A glycine on one of the target's strands sits at the centre of this site, offering a partner bare backbone beside a glutamate and a valine. The target is a bacterial dinitrogenase iron-molybdenum cofactor biosynthesis domain-containing protein, and the binder is a nanobody (VHH) of 123 residues. All structures and shifts in binding here are computed, not measured.

Target sequence: MIIAITAKEASLQSEVDPRFGRAAYFLIANSQTGEVYAHDNTEGIEADNGAGTGASQLMAEYKVDVLYTGHVGPKAAEVLDKAKITYHEHTEGTIEEVLARLPQEESSAPAEEPPEESVSAPENGTIRLAIPADSDAGLQAQRSGHFGKCAYYTLIDIKDQQVQQVVPLQNGGHVQGGCSVPVVLLNANHVNKLIVAGIGGRPLQGFRETGIEVYAGVGETVQETVDLFLNDQLSPISNDQVCGGGPQ

Starting binder: EVQLVESGGGLVQAGGSLRLFCAASGFTVSDVWMSWLRQAPGKRREWVALIKPDGSTNYADSVKDRFTISRDNAKNTVSLQMNSLKPEDTAIYFCARSWMLLGDSPDFAVAQWGQGTQVTVSS

The predicted pose of the binder on its target:
Amino acid sequence: MIIAITAKEASLQSEVDPRFGRAAYFLIANSQTGEVYAHDNTEGIEADNGAGTGASQLMAEYKVDVLYTGHVGPKAAEVLDKAKITYHEHTEGTIEEVLARLPQEESSAPAEEPPEESVSAPENGTIRLAIPADSDAGLQAQRSGHFGKCAYYTLIDIKDQQVQQVVPLQNGGHVQGGCSVPVVLLNANHVNKLIVAGIGGRPLQGFRETGIEVYAGVGETVQETVDLFLNDQLSPISNDQVCGGGPQ
Amino acid sequence: EVQLVESGGGLVQAGGSLRLFCAASGFTVSDVWMSWLRQAPGKRREWVALIKPDGSTNYADSVKDRFTISRDNAKNTVSLQMNSLKPEDTAIYFCARSWMLLGDSPDFAVAQWGQGTQVTVSS
Repeated sequence: MIIAITAKEASLQSEVDPRFGRAAYFLIANSQTGEVYAHDNTEGIEADNGAGTGASQLMAEYKVDVLYTGHVGPKAAEVLDKAKITYHEHTEGTIEEVLARLPQEESSAPAEEPPEESVSAPENGTIRLAIPADSDAGLQAQRSGHFGKCAYYTLIDIKDQQVQQVVPLQNGGHVQGGCSVPVVLLNANHVNKLIVAGIGGRPLQGFRETGIEVYAGVGETVQETVDLFLNDQLSPISNDQVCGGGPQ
Repeated sequence: EVQLVESGGGLVQAGGSLRLFCAASGFTVSDVWMSWLRQAPGKRREWVALIKPDGSTNYADSVKDRFTISRDNAKNTVSLQMNSLKPEDTAIYFCARSWMLLGDSPDFAVAQWGQGTQVTVSS
């Protein structure tokens, strides 16, 4: 279950932000793993209009099941309802207190079809690369210039300088103006290294803090990019190669 | 439901070793972040070690080269191997299922606790 909570700070000890569309942060918690991601909502705060509907669309892009916040305006509520997102208004206290009050997860799931094939963790001694791609054609796919809005990530398992496995991972959605979902997706799929054409400072920090090393890529296809990596012709992204996005 | 039962605590001489066990029920330990925490007499509860779903681990600086967290997925248990024990390691040790904020310094909240097991290290 994916839970969103509006927060005044990027901290589990933060107070809930009573604002929805203009909340300082959205904390996105995965109750299956216990992982929580902080989405900085500067874009929503600075929006001239549509902050509530933009936030509601962001919840849908994160695949949020339930939202806890203070007040949800009628236009925002309409978007949340269409996305089948449950929301609770008048949420008070700290994020930690809200998480403690969540309904206990009872694993009594009905016989549901499992989701599409999940990618297992790589074997010991194997490095998993991710490369944004425009199709599911594996190594033959064109590399995408948009790390966050790409249709696929091509996952490549490398051991002893040899490709062991190639699996296309569908990027389940995109976040307009945000790059936060790819950090969650790639970490959940055990990616060790990401090769991109460019990346903003905030997602770069997110990848580094999850242990995903980010490289600058120049090949046109996934195959070309893998070959450059194997020949040590790619360098990790330095701070001076970060796209001129928002503040760090 | 969800239950966590710690065991393996006891009295040990300084420099000795002890292994703690945490038996979990109502959830799968390999699906979540599992942690060991401790509380010494008169002190705040502190984080000791964690293990992620992918098997990667982290440790507090005070225990990093002496303690090892591991899990047995077949038995649904988490263990803490404690070596080179010091009197400062005397505490009640708790197994916990945790929320973990990704990003900056580790920031966590406990979802469920065990009852704890006493570890006493004599000089």

Numbering runs sequentially along each chain, with no antibody scheme. At the start, the binder's CDR3 pairs with that strand: M100 makes backbone hydrogen bonds with target G34 and V36, and binder L102 with V36. Binder W99 and L101 rest against the neighbouring surface, D107 meets the target's S11–Q13 loop, and V32 and W33 of CDR1 contact target T33 and E35. Each variant is compared with the baseline, the best design so far.

## Variant 1: D31->Q

Does D31->Q in CDR1 weaken binding? No, predicted binding looks unaffected. Both side chains only graze target Q32 and T33, so although the pose shifts, the charge here seems to matter little. The baseline keeps D31.

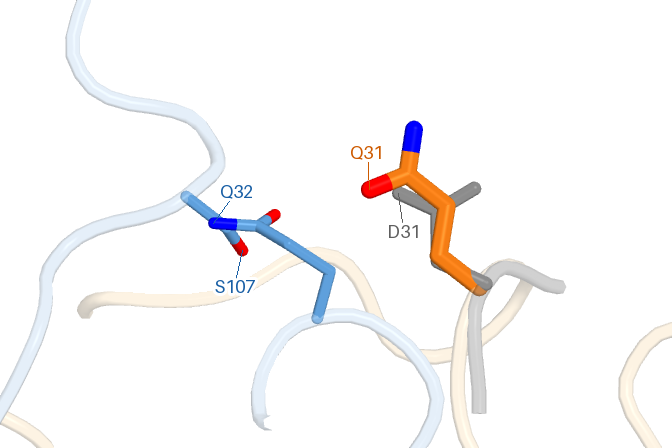
D31->Q, with the old side chain in gray, the new one in orange, and target Q32 and S107 in blue. The close-ups each come from a single predicted structure, whose polar contacts are dashed; the description keeps to bonds found in a majority of the models.

## Variant 2: M100->L

Can the M100->L variant, in CDR3, out-bind the baseline? No, it is predicted to fall short. Methionine bonds to target G34 and V36 through its backbone, while the leucine variant cannot be placed reliably. A branched side chain may fit poorly so close to the target strand. M100 stays.

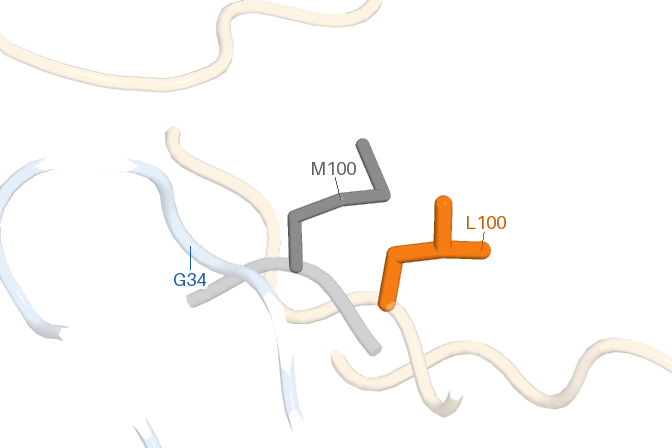
M100->L beside target G34.

## Variant 3: M100->A

After M100->A, does binding to the target go down? No, it is predicted to go up instead. The backbone bonds with target G34 and V36 persist as the pose shifts. They need no long side chain, and a methyl group may let the chains settle together more easily. A100 enters the baseline.

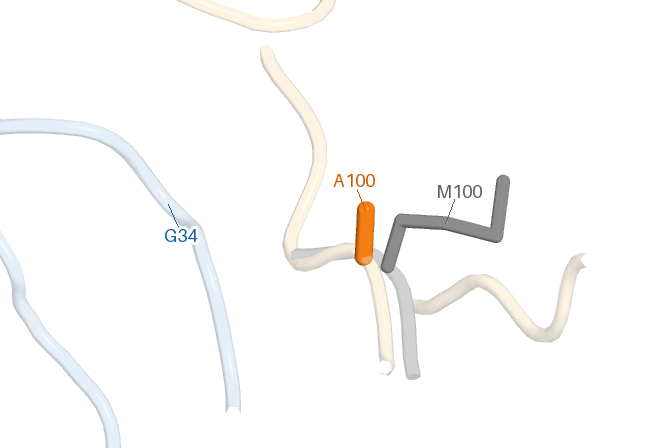
M100->A beside target G34, with the old binder laid onto the new pose.

## Variant 4: A100->Y

Could A100->Y cost the binder some of its grip? Yes, the modelled grip loosens. Tyrosine keeps the backbone bonds with target G34 and V36, and in the shifted pose binder L102 gains packing against V36. The contacts do not explain the decline, though a preference for less bulk would fit methionine and leucine too. A100 stays.

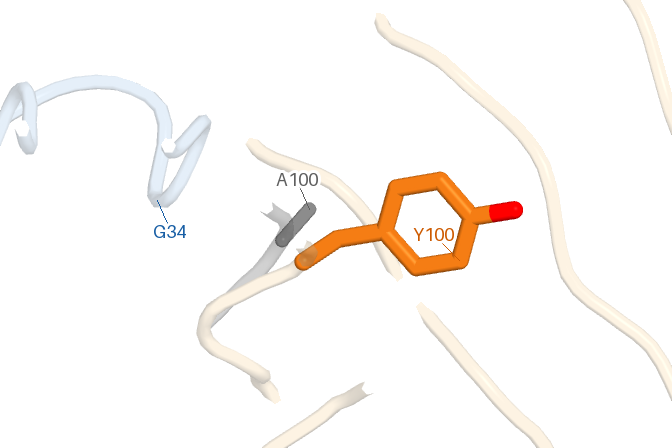
A100->Y beside target G34, with the old binder laid onto the new pose.

## Variant 5: W99->F

Suppose CDR3 carries W99->F. Does the nanobody become a poorer binder? Yes, a far poorer one in the prediction. Tryptophan lies against target A29, N30, S31, G34, V36, L99 and L102, and the smaller phenylalanine no longer reaches target N30 or L102.

The pose also shifts. Binder V2 picks up target Q104, but binder V32 and L101 lose their packing against target T33 and S11, respectively, and binder W33 loses its hydrogen bond to E35. The larger ring probably both fills this patch and positions the rest of the interface. W99 stays.

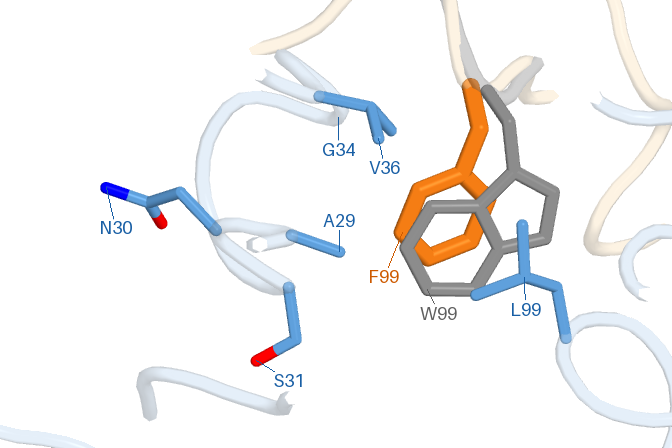
W99->F among target A29, N30, S31, G34, V36 and L99, with the old binder laid onto the new pose.

## Variant 6: A109->R

What verdict describes the predicted effect of A109->R on binding? Decline. This CDR3 alanine sits against target L12 and E96. Arginine keeps both and adds packing and a hydrogen bond with target Q13, but the pose shifts and binder D107 loses its own bond to Q13. The new interaction appears to displace an existing one. A109 stays.

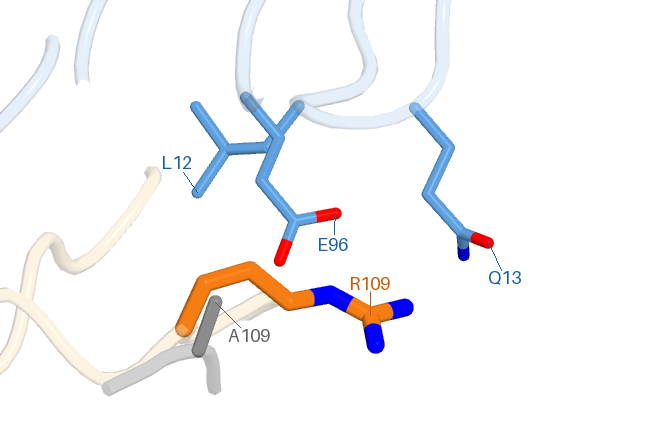
A109->R near target L12, Q13 and E96, with the old binder laid onto the new pose.

## Variant 7: D107->N

Does D107->N in CDR3 weaken binding? No, it is predicted to strengthen it. Both residues hydrogen-bond to target S11, Q13 and the backbone of L12, and both lean on L12. The pose shifts, bringing binder L102 against target V36. A neutral amide may serve the same partners at a lower cost of shedding water than a charged carboxylate. N107 joins A100 in the baseline.

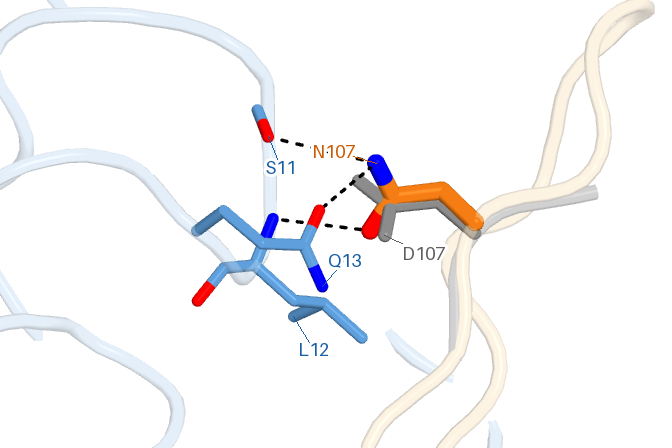
D107->N at target S11, L12 and Q13, with the old binder laid onto the new pose.

## Variant 8: F27->Y

Can the F27->Y variant out-bind the baseline? No, the prediction is a tie. Neither ring at this CDR1 position keeps a lasting contact with the target, so the added hydroxyl apparently has little to offer. F27 stays.

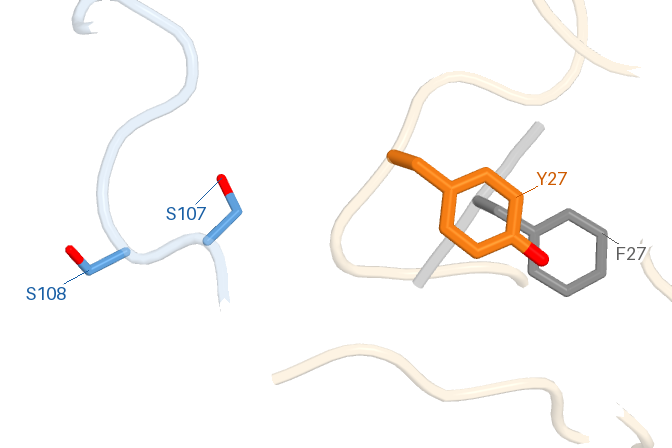
F27->Y with target S107 and S108.

## Variant 9: D104->S

After D104->S in CDR3, does binding drop? No, computed binding stays level. Aspartate lies near target E209, another negative charge, while neutral serine only brushes it. Elsewhere, binder R97 loses a hydrogen bond to the backbone of target S31, and binder W99 loses contact with N30. Any relief from repulsion may be small, or offset by these losses. D104 stays.

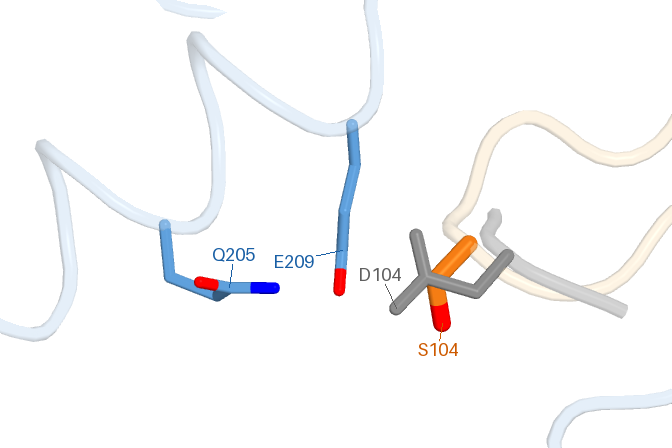
D104->S with target Q205 and E209.

## Variant 10: L101->S

Could L101->S loosen the binder's hold? Yes, the predicted hold is much weaker. This CDR3 leucine nestles against target S11, L12 and V36, and with serine no dependable pose emerges. A short polar group probably cannot replace the nonpolar surface that links L12 and V36. L101 stays.

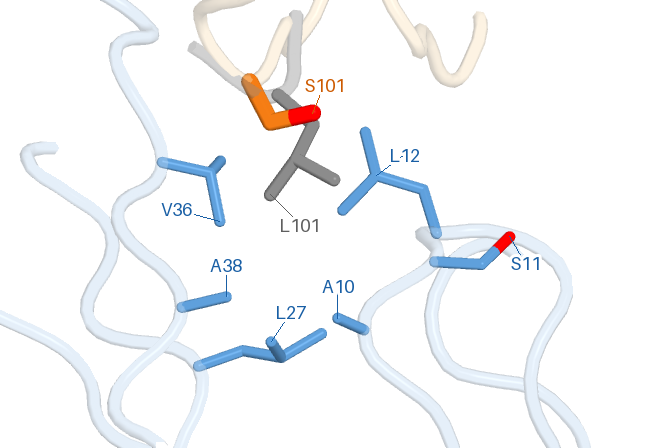
L101->S among target A10, S11, L12, L27, V36 and A38.

## Variant 11: A100->S

Suppose A100->S is present. Is the nanobody a poorer binder? Yes, it is expected to be far poorer. The backbone bonds with target G34 and V36 remain, so the contacts leave the loss unexplained. Small size alone is evidently not enough, perhaps because a hydroxyl is costly to bury here. A preference for a residue both small and nonpolar fits everything tried at this position. A100 stays.

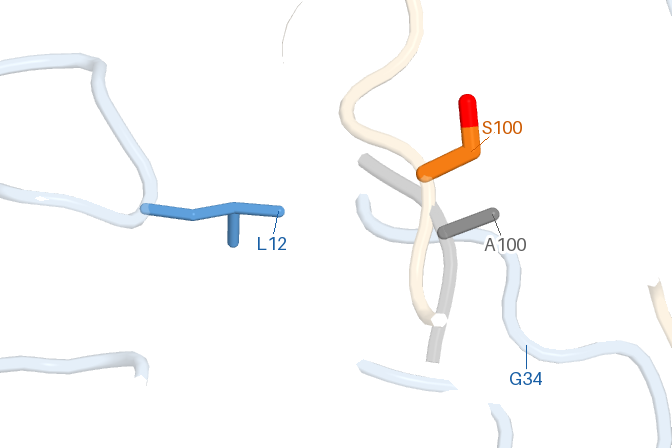
A100->S with target L12 and G34.

## Variant 12: S98->I

What is the computed consequence of S98->I for binding? Improvement. Serine and isoleucine both just skim target G34, and binder L102 loses its packing against V36, so the contacts do not account for the gain. Isoleucine favors extended backbone and might steady CDR3 just ahead of the paired segment. I98 joins A100 and N107 in the baseline.

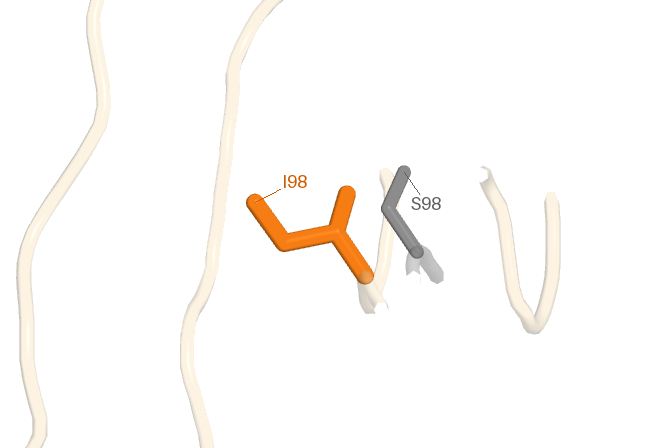
S98->I, with no target residue close enough to be drawn.

## Variant 13: W33->P

Does W33->P in CDR1 weaken binding? Yes, predicted binding falls sharply. Tryptophan lies against target E35 and hydrogen-bonds to it, whereas the proline variant has no trustworthy placement. Proline lacks both the broad aromatic face and the NH donor, and may also distort the loop. W33 stays.

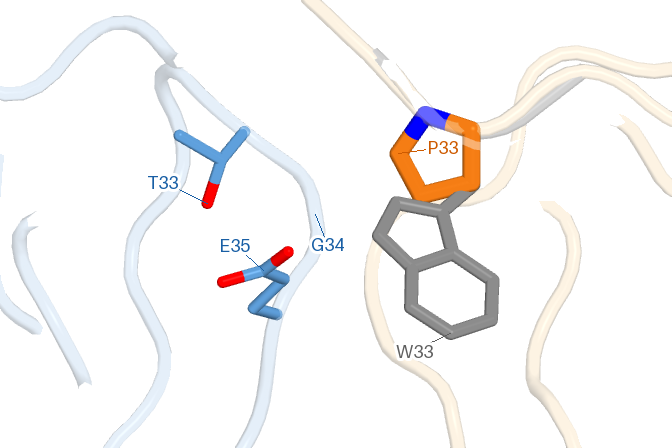
W33->P near target T33, G34 and E35, with the variant laid onto the earlier design's pose.

## Variant 14: W33->A

Can the W33->A variant bind better than the baseline? No, it falls far short in the prediction, and its pose is uncertain. Alanine removes the ring that meets target E35 without restricting the backbone as proline does, which suggests that losing the side chain is damaging in itself. W33 stays.

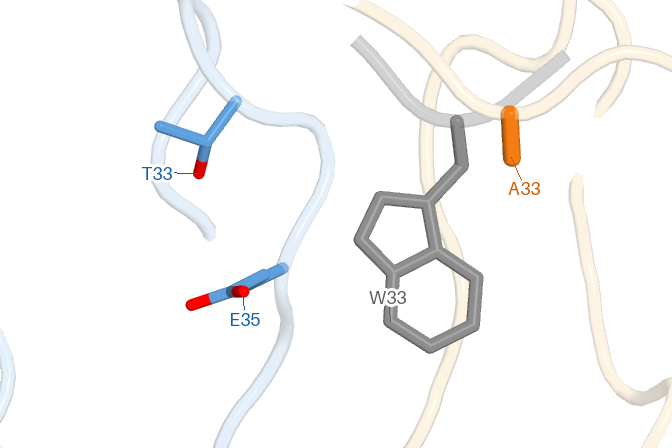
W33->A near target T33 and E35.

## Variant 15: W33->T

Does binding go down after W33->T? Yes, modelled binding goes down a long way. In a shifted pose, the binder's new threonine makes a backbone hydrogen bond with target T33, and binder L102 gains packing against V36. Neither seems to make up for the tryptophan's packing and hydrogen bond with target E35. W33 stays.

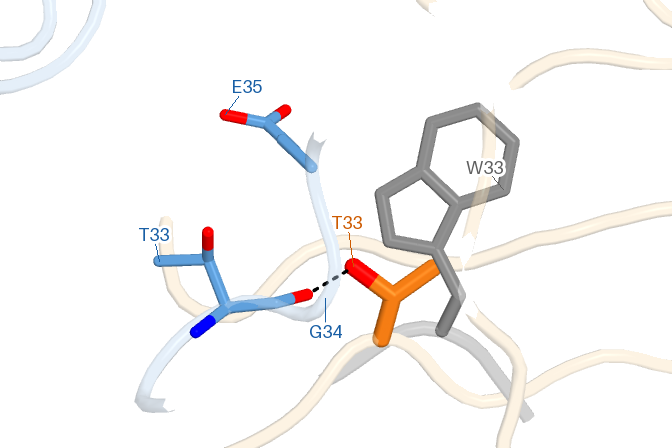
W33->T near target T33, G34 and E35.

## Variant 16: W99->H

Could W99->H cost the binder some grip? Yes, the predicted grip loosens greatly. Tryptophan covers target A29, N30, S31, G34, V36 and L99, while the histidine variant finds no convincing pose. Like phenylalanine, histidine is probably too small for this patch, and its polarity may suit it even less. W99 stays.

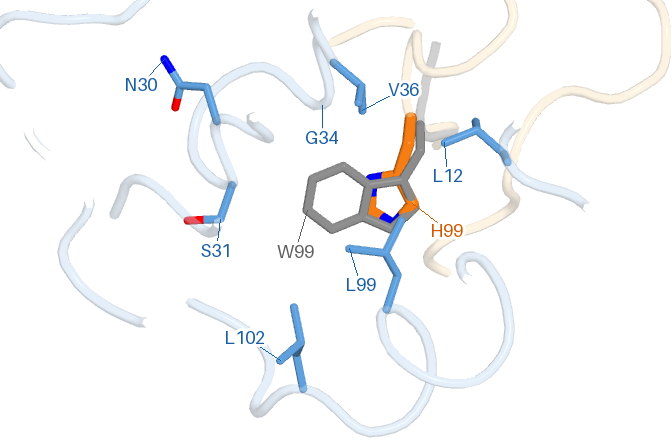
W99->H among target L12, N30, S31, G34, V36, L99 and L102, with the variant laid onto the earlier design's pose.

## What the target asks of a binder

The best design overall is variant 12, which carries S98->I/M100->A/D107->N. It is predicted to bind far better than the start, with a confidently modelled interface.

Final binder: EVQLVESGGGLVQAGGSLRLFCAASGFTVSDVWMSWLRQAPGKRREWVALIKPDGSTNYADSVKDRFTISRDNAKNTVSLQMNSLKPEDTAIYFCARIWALLGDSPNFAVAQWGQGTQVTVSS

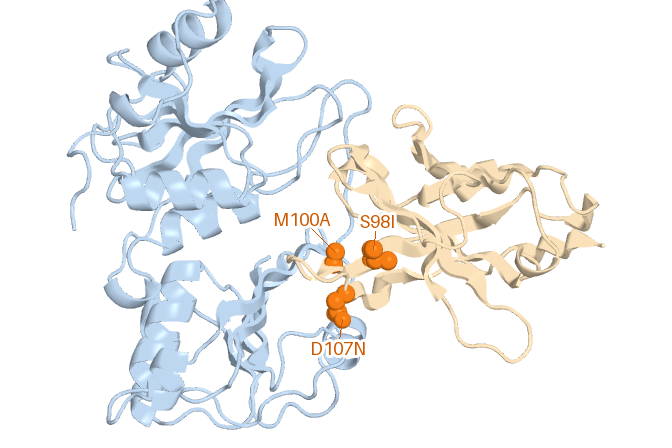
The whole final complex, with the target in pale blue, the binder in pale orange and the side chains of S98->I/M100->A/D107->N as orange spheres.

The predictions favor a CDR3 whose backbone pairs with target G34 and V36 through binder positions 100 and 102, with a small, nonpolar alanine at 100. Large side chains carry the surrounding interface: binder W99 covers the patch around target A29, V36 and L99, binder L101 links target L12 and V36, and binder W33 gives target E35 both a flat face and a hydrogen bond.

At the target's S11–Q13 loop, the predictions prefer neutral asparagine to aspartate at binder position 107, and alanine to arginine at 109. Isoleucine is favored over serine at 98 despite hardly meeting the target, while the changes tried at 27, 31 and 104 make little difference.

The changes to avoid, by these predictions, are shrinking W33 or W99, trading L101 for a small polar residue, and adding bulk or a hydroxyl at 100. A new contact is best judged together with whatever it displaces.